User: The target is a polyketide cyclase/dehydrase/lipid transport protein from Pseudonocardiaceae, or one domain of it: MPKVNATATVPASPAHTWAVASDLTRFDEWMTLHDGWRGELPTEIGRGTSLTSVVKVMGLRNRVSWLVESYTPPSALTIKGRGVGGVTVALTLSIRSAGGGAAVTIDAEVTGRPLFGPVGMAVGRAVRADVRRSVAALADLVR

The starting design is a 64-residue minibinder: GLEELKAIHARATRRRRELAASGSVSEEALQSMADKLAAAAFYLRSPDPVNYPKIRRILEGIAQ

The predicted pose of the binder on its target:
Amino acid sequence: MPKVNATATVPASPAHTWAVASDLTRFDEWMTLHDGWRGELPTEIGRGTSLTSVVKVMGLRNRVSWLVESYTPPSALTIKGRGVGGVTVALTLSIRSAGGGAAVTIDAEVTGRPLFGPVGMAVGRAVRADVRRSVAALADLVR
Amino acid sequence: GLEELKAIHARATRRRRELAASGSVSEEALQSMADKLAAAAFYLRSPDPVNYPKIRRILEGIAQ
């Protein structure tokens, strides 16, 4: 059962960091798992918003249908997705004040029957690597 | 197609087993191969042709 998280501190304010990180149109600039949105993006996000994207893990693509489960600007966003092959994903983006700037945390949990055993361990390692790279890229982007 | 990719997967699995037995590659390399084989198997059970060229490249890289 892969559960992963990563945190980075950023030299930008929490508000600026949130504005960049929660902008769905900018996900391709920093979120390494993201391989594009499908369909039109909403002008506003809230609990109950539906989104479709393609997620890329180990270079392999999976279409994911997302539902926004909670939206608490300027600090937190949780989305839950269903991918192909019986996989579900929960992603939480959290931002808090830290050391004159902000701390950004991404939590990811990937579940489903096909993820028992070696597949789940492989997916977990790859997702952890991507989440770590993504928070680092976001830190660079907001600098 | 899909049946060809499944055959390549079987070859790559055998090749990794041979490399493990010979001791000619690191344990880290063997684990990386195992991860790739597991991911490829998952995507072959839920096939999407957009992934076929990448799956082939991954599997052929191991099978050689």

Where do they meet?

Expert: Binder helix 2 lies against a largely nonpolar target surface that includes Met58, Leu60, Val87, Pro114, Val119 and Ala122, and its Asp35 forms a salt bridge with target Arg125. Binder helix 3 meets target Gly59 through Arg61. All structures and binding effects here come from computer-modelled interfaces, not measurements.

User: Is binding to the target preserved in the I55F variant?

Expert: No, predicted binding is greatly reduced. Ile55, on binder helix 3, only grazes target Leu60, yet with phenylalanine no reliable complex emerges. That slight contact doesn't explain the loss. The starting design stays.

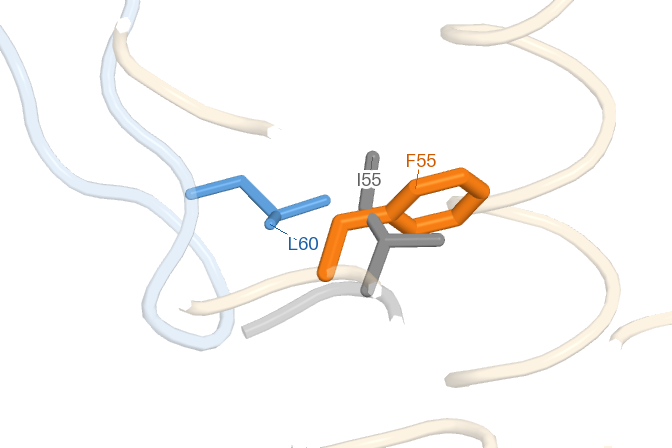
I55F beside target Leu60, with the old side chain gray, the new one orange and target residues blue. The close-ups each come from a single predicted structure, whose polar contacts are dashed; some don't hold up in repeat predictions, and the text doesn't count them.

User: Describe how the Y43L variant binds compared with the starting design.

Expert: It is predicted to bind far more weakly. Tyr43, on binder helix 2, rests against target Leu60. Leucine is hydrophobic too, but the variant cannot be placed with confidence, so the cause is unclear.

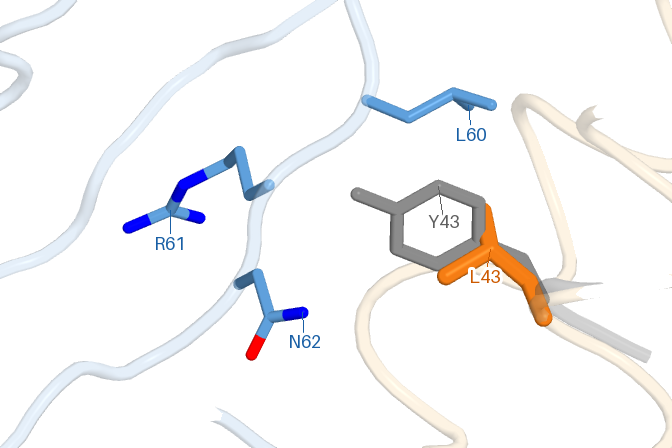
Y43L with target Leu60, Arg61 and Asn62.

User: For S46F, which way does binding move?

Expert: Sharply upward, in the prediction. Binder loop residue Ser46 only skims target Val84 and Gly85, whereas phenylalanine lies against both and Pro114. Binder Tyr43 also gains contact with target Arg61 and a hydrogen bond to Asn62. Either the nonpolar cover or that neighboring adjustment may help. S46F is carried forward.

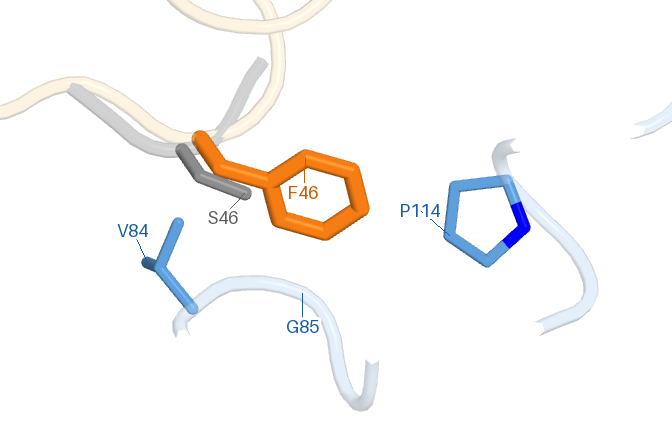
S46F with target Val84, Gly85 and Pro114.

User: Does binding hold up with K54R?

Expert: Yes, predicted binding is essentially preserved. On binder helix 3, arginine keeps lysine's contacts with target Gly59 and Leu60 and adds a hydrogen bond to the Met58 backbone. The bond brings no evident benefit, so lysine stays.

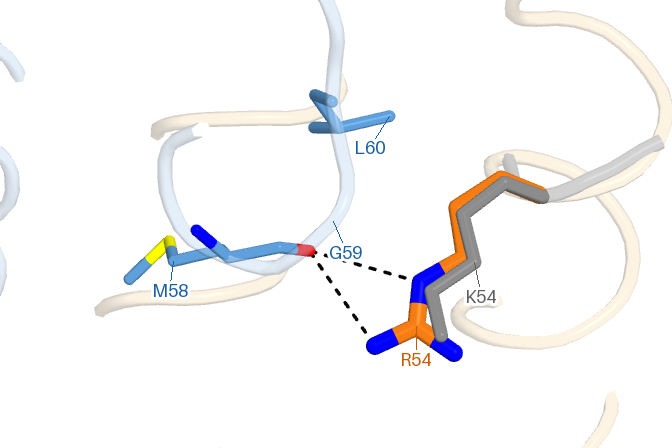
K54R with target Met58, Gly59 and Leu60.

User: How does F46Y compare with the best design so far?

Expert: It is expected to bind about equally well. Both rings cover target Val84, Gly85 and Pro114, so the added hydroxyl seems to make little difference. The binder keeps Phe46.

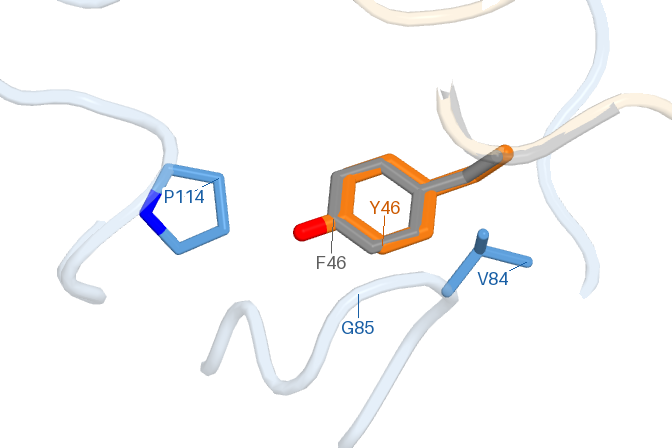
F46Y with target Val84, Gly85 and Pro114.

User: Indicate the direction of any change with Y43T.

Expert: Upward: predicted binding improves. Binder Tyr43 touches target Leu60, Arg61 and Asn62 and hydrogen-bonds to the last, while the smaller threonine merely brushes Leu60. These contacts don't account for the gain. Y43T joins S46F in the best design so far.

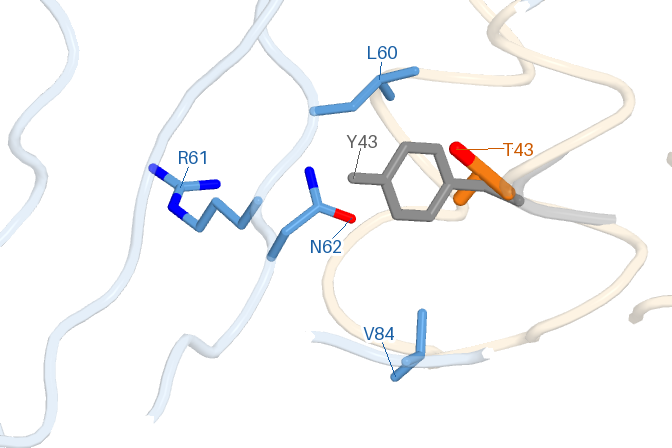
Y43T with target Leu60, Arg61, Asn62 and Val84.

User: Is binding preserved in A39I+A41S+T43F+K54R?

Expert: Preserved and improved, by prediction. On binder helix 2, Ile39 reaches beyond alanine's contact with target Met58 to Ala122 and Val123, Ser41 just reaches target Val119, and Phe43 settles against target Leu60 and Asn62. Binder Arg54 hydrogen-bonds to the target's Met58 backbone.

Elsewhere, binder Lys36 and Ile58 pick up target Met58, and binder Ile55 meets target Leu60, while binder Phe42 leaves target Val84 and Val119. Fuller hydrophobic packing plausibly helps, but no single substitution can take the credit. All four are carried forward.

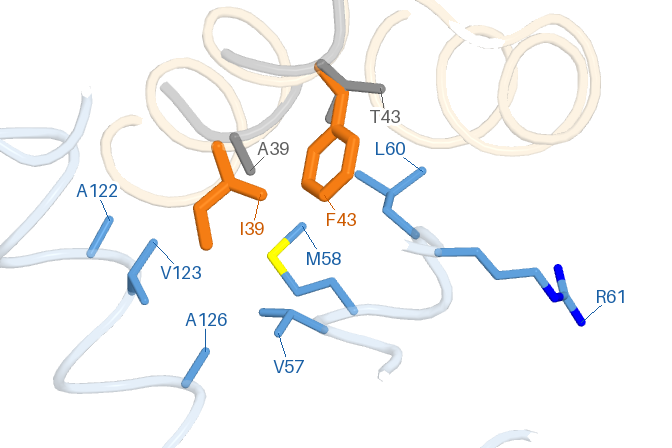
A39I and T43F with target Met58, Leu60, Ala122, Val123 and nearby residues.

User: Describe how Q31D+S41L+F43K+N51D binds relative to that design.

Expert: Far more weakly, according to the prediction. Binder residue 31 loses target Arg125, and residue 41 its faint touch on target Val119. Binder Lys43 hydrogen-bonds to target Arg61 and Asn62 but brings a charge beside nonpolar Leu60. On binder helix 3, Asp51 loses asparagine's contact with target Leu60 and its hydrogen bond to the Arg61 backbone, perhaps because aspartate's side chain cannot donate one. The causes can't be separated, and none of these is kept.

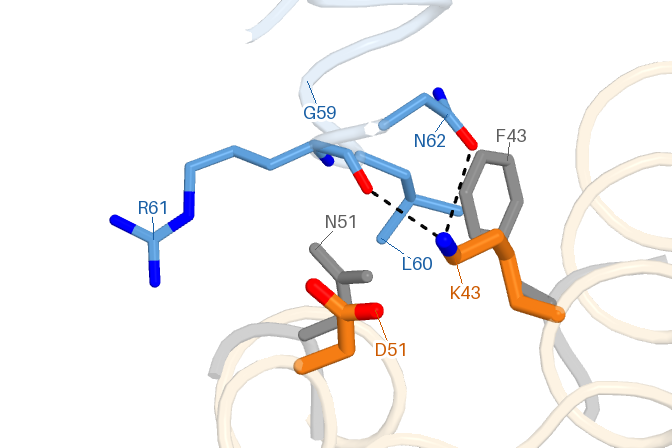
F43K and N51D with target Gly59, Leu60, Arg61 and Asn62.

User: Which direction does binding take with I39Y?

Expert: Steeply downward, as modelled. Tyrosine retains target Met58 and Val123 and trades Ala122 for Val57 and Leu60. Meanwhile binder Lys36 and Ile58 lose target Met58, and binder Arg54 loses its backbone hydrogen bond there. The ring may be too bulky for its neighbors to stay seated, so isoleucine remains.

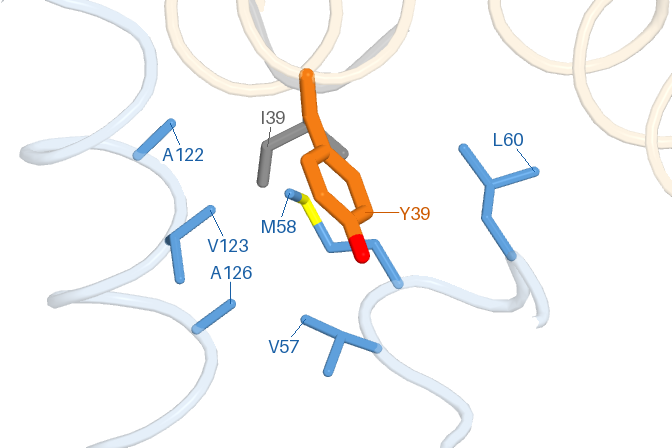
I39Y with target Val57, Met58, Leu60, Ala122, Val123 and Ala126.

User: Is binding retained with F46N?

Expert: Yes, it is predicted to be essentially unchanged. Asparagine only skims target Val84 and Gly85 and gives up Pro114, while binder Phe42 gains target Gly85 and binder Phe43 gains target Arg61. These neighbors may compensate, making the ring dispensable in this background despite the earlier gain. The binder still keeps Phe46.

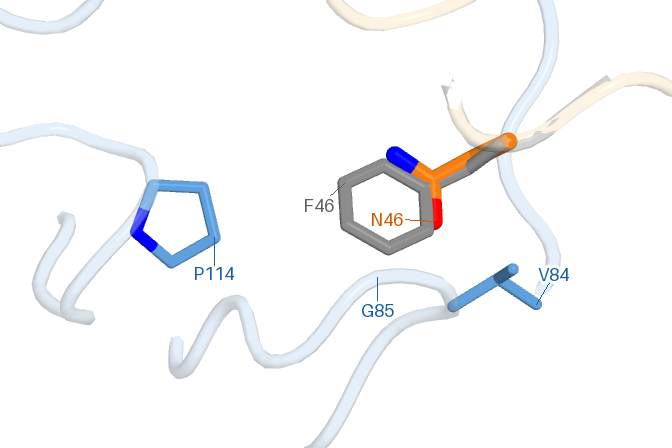
F46N with target Val84, Gly85 and Pro114.

User: How does Q31R bind compared with the best design so far?

Expert: About the same, in the prediction. On binder helix 2, both glutamine and arginine lie against target Arg125. Arginine brings like charges together, apparently at little net cost. Glutamine stays.

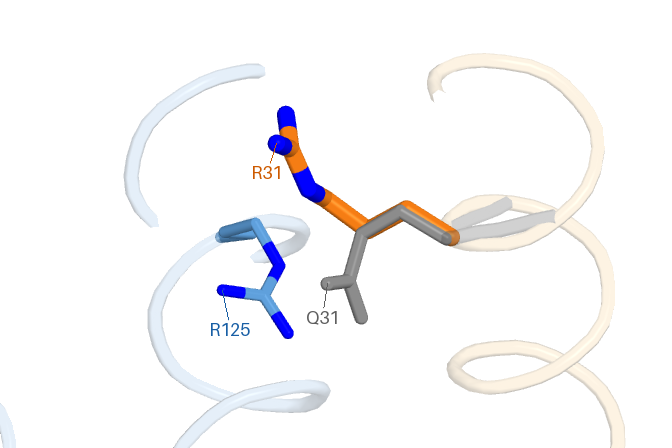
Q31R with target Arg125.

User: For I55D, what is the direction of any change?

Expert: Downward: predicted binding deteriorates. Binder Ile55 sits against target Leu60, whereas aspartate only grazes Leu60 and Arg61. Other contacts shift both ways, and binder Arg54 loses its hydrogen bond to target Met58. A carboxylate is probably a poor partner for leucine, and isoleucine is retained.

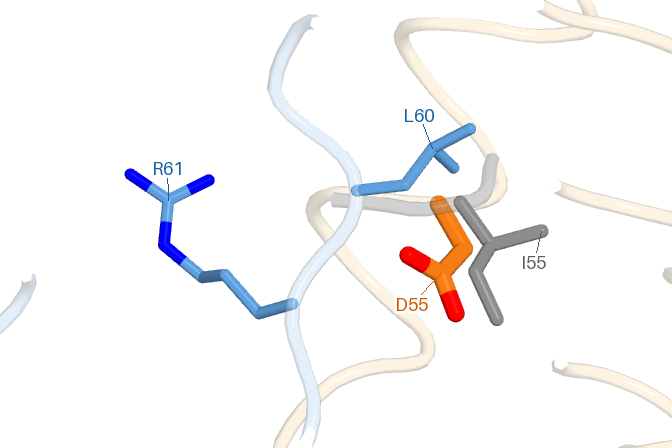
I55D with target Leu60 and Arg61, the old binder laid onto the new pose.

User: Is binding preserved in the D35E variant?

Expert: No, it is predicted to fall a long way. Glutamate keeps the salt bridge to target Arg125 and the contact with Ala122, and adds Pro118. However, binder Gln31 loses target Arg125, and binder Ile39 loses target Ala122 and Val123. The extra methylene may nudge helix 2 out of place. Aspartate stays.

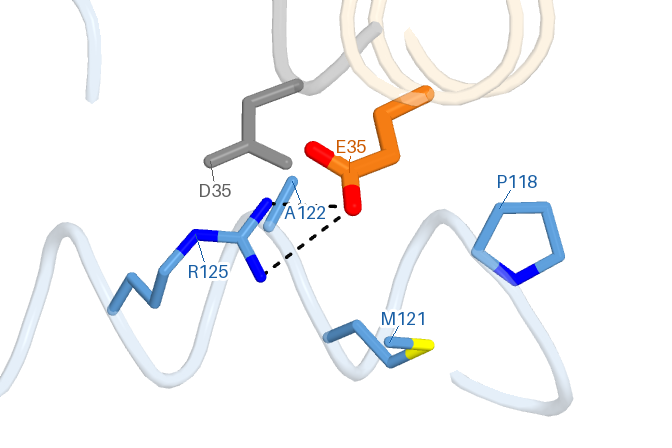
D35E with target Pro118, Met121, Ala122 and Arg125.

User: Describe how R45D binds against the same reference.

Expert: Its expected binding is much the same. Arg45, on binder helix 2, hardly reaches target Pro114, and aspartate makes no lasting contact. That peripheral position probably explains why reversing the charge matters little. The substitution isn't adopted.

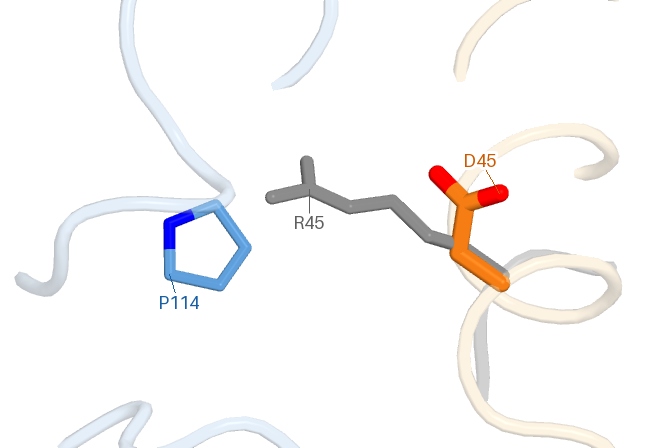
R45D with target Pro114.

User: Which way does F42Y+F43Y+R45F+N51Q shift binding?

Expert: Far downward, by prediction. Binder Tyr42 and Tyr43 add hydrogen bonds to the target backbone at Val84 and Arg61 respectively, binder Gln51 keeps asparagine's backbone bond, and binder Phe45 finds no steady partner. But binder Phe46 loses target Val84, binder Arg54 and Ile58 lose their hold on target Met58, and that arginine approaches the like-charged target Arg61. The new bonds seem not to repay the disruption, though no substitution can be blamed alone. The set is dropped.

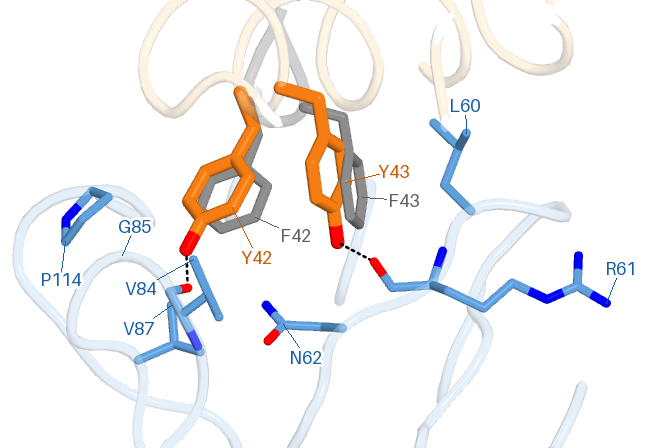
F42Y and F43Y with target Leu60, Arg61, Asn62, Val84, Gly85, Val87 and Pro114.

User: Does A38S preserve binding?

Expert: Yes, essentially, as modelled. Alanine and serine at this spot on binder helix 2 both rest on target Val119, suggesting that either small side chain fits. Alanine stays.

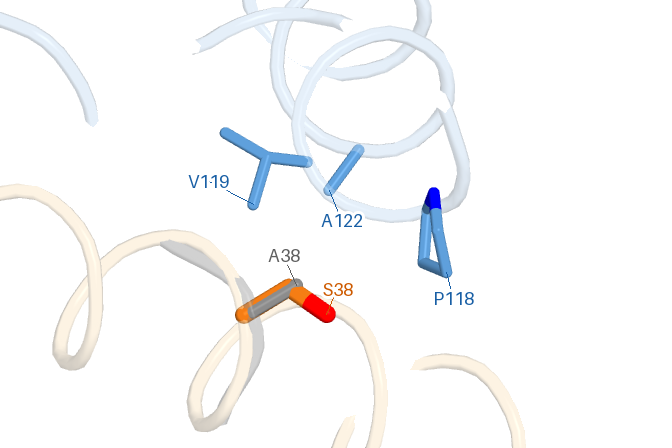
A38S with target Pro118, Val119 and Ala122.

User: How does K36V+F42Y+N51Y+R54V compare with the best design so far?

Expert: It is predicted to bind far more weakly. The replaced side chains touch target Met58, Leu60, Val87 and Pro114 and hydrogen-bond to the Met58 and Arg61 backbone. The variant has no dependable bound arrangement, so the loss can't be traced to any one of them, and it is set aside.

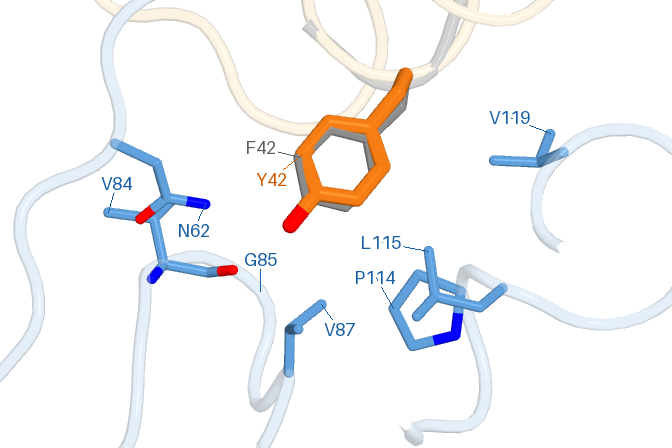
F42Y with target residues including Val84, Val87, Pro114 and Val119, the variant laid onto the earlier design's pose.

User: For N51W, indicate the direction of any change.

Expert: Downward: predicted binding deteriorates greatly. Tryptophan still hydrogen-bonds to the target's Arg61 backbone but leans on Arg61 instead of Leu60. Binder Phe43, Phe46 and Ile55 lose target Asn62, Val84 and Leu60 respectively, suggesting that the large ring unsettles the surrounding fit. Asparagine stays.

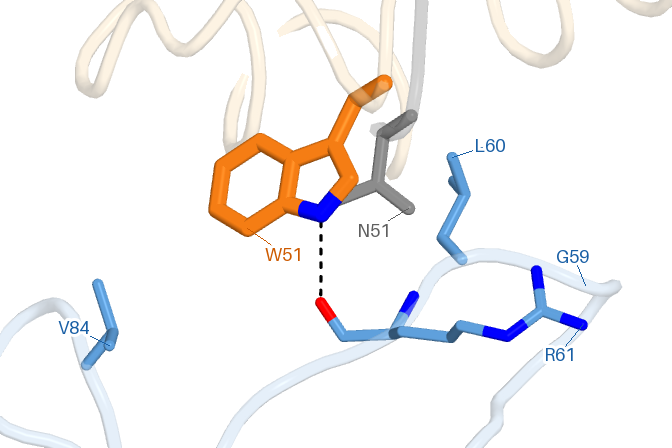
N51W with target Gly59, Leu60, Arg61 and Val84.

User: Which design ranks best overall?

Expert: The one carrying A39I+A41S+Y43F+S46F+K54R, predicted to bind far better than the start, with a confidently modelled interface: GLEELKAIHARATRRRRELAASGSVSEEALQSMADKLAIASFFLRFPDPVNYPRIRRILEGIAQ

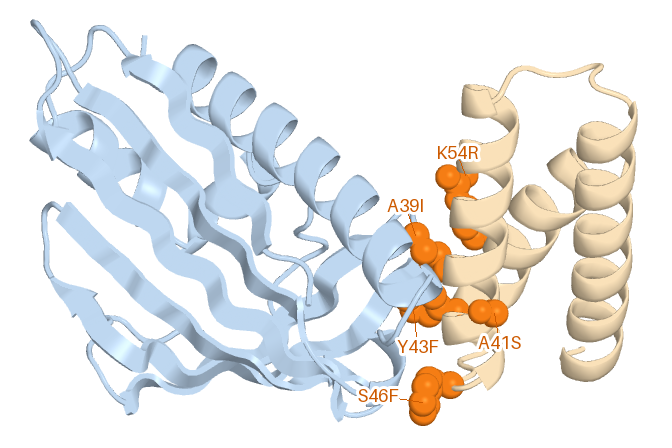
The final complex, with the target pale blue, the binder pale orange and side chains that differ from the start as orange spheres.

User: What does this target want from a binder?

Expert: The predictions favor fitted hydrophobic side chains around target Met58, Leu60, Ala122 and Val123, supplied by binder Ile39, Ile55 and Ile58, with binder Phe42 covering target Val87 and Pro114. They also favor short polar anchors: binder Asp35 for target Arg125, and binder Asn51 for the target's Arg61 backbone.

Binder positions 43 and 46 depend on context. At 43, threonine beats tyrosine and phenylalanine belongs to the best combination, while leucine fares badly in the starting background. At 46, phenylalanine far outdoes serine, yet tyrosine and, in a later background, asparagine match it. Binder positions 31, 38, 45 and 54 tolerate the single substitutions tried.

On the binder, the predictions argue against large rings at 39 and 51, phenylalanine or aspartate at 55, and a longer acid at 35. An added contact or hydrogen bond seems worth little when neighboring residues lose their fit.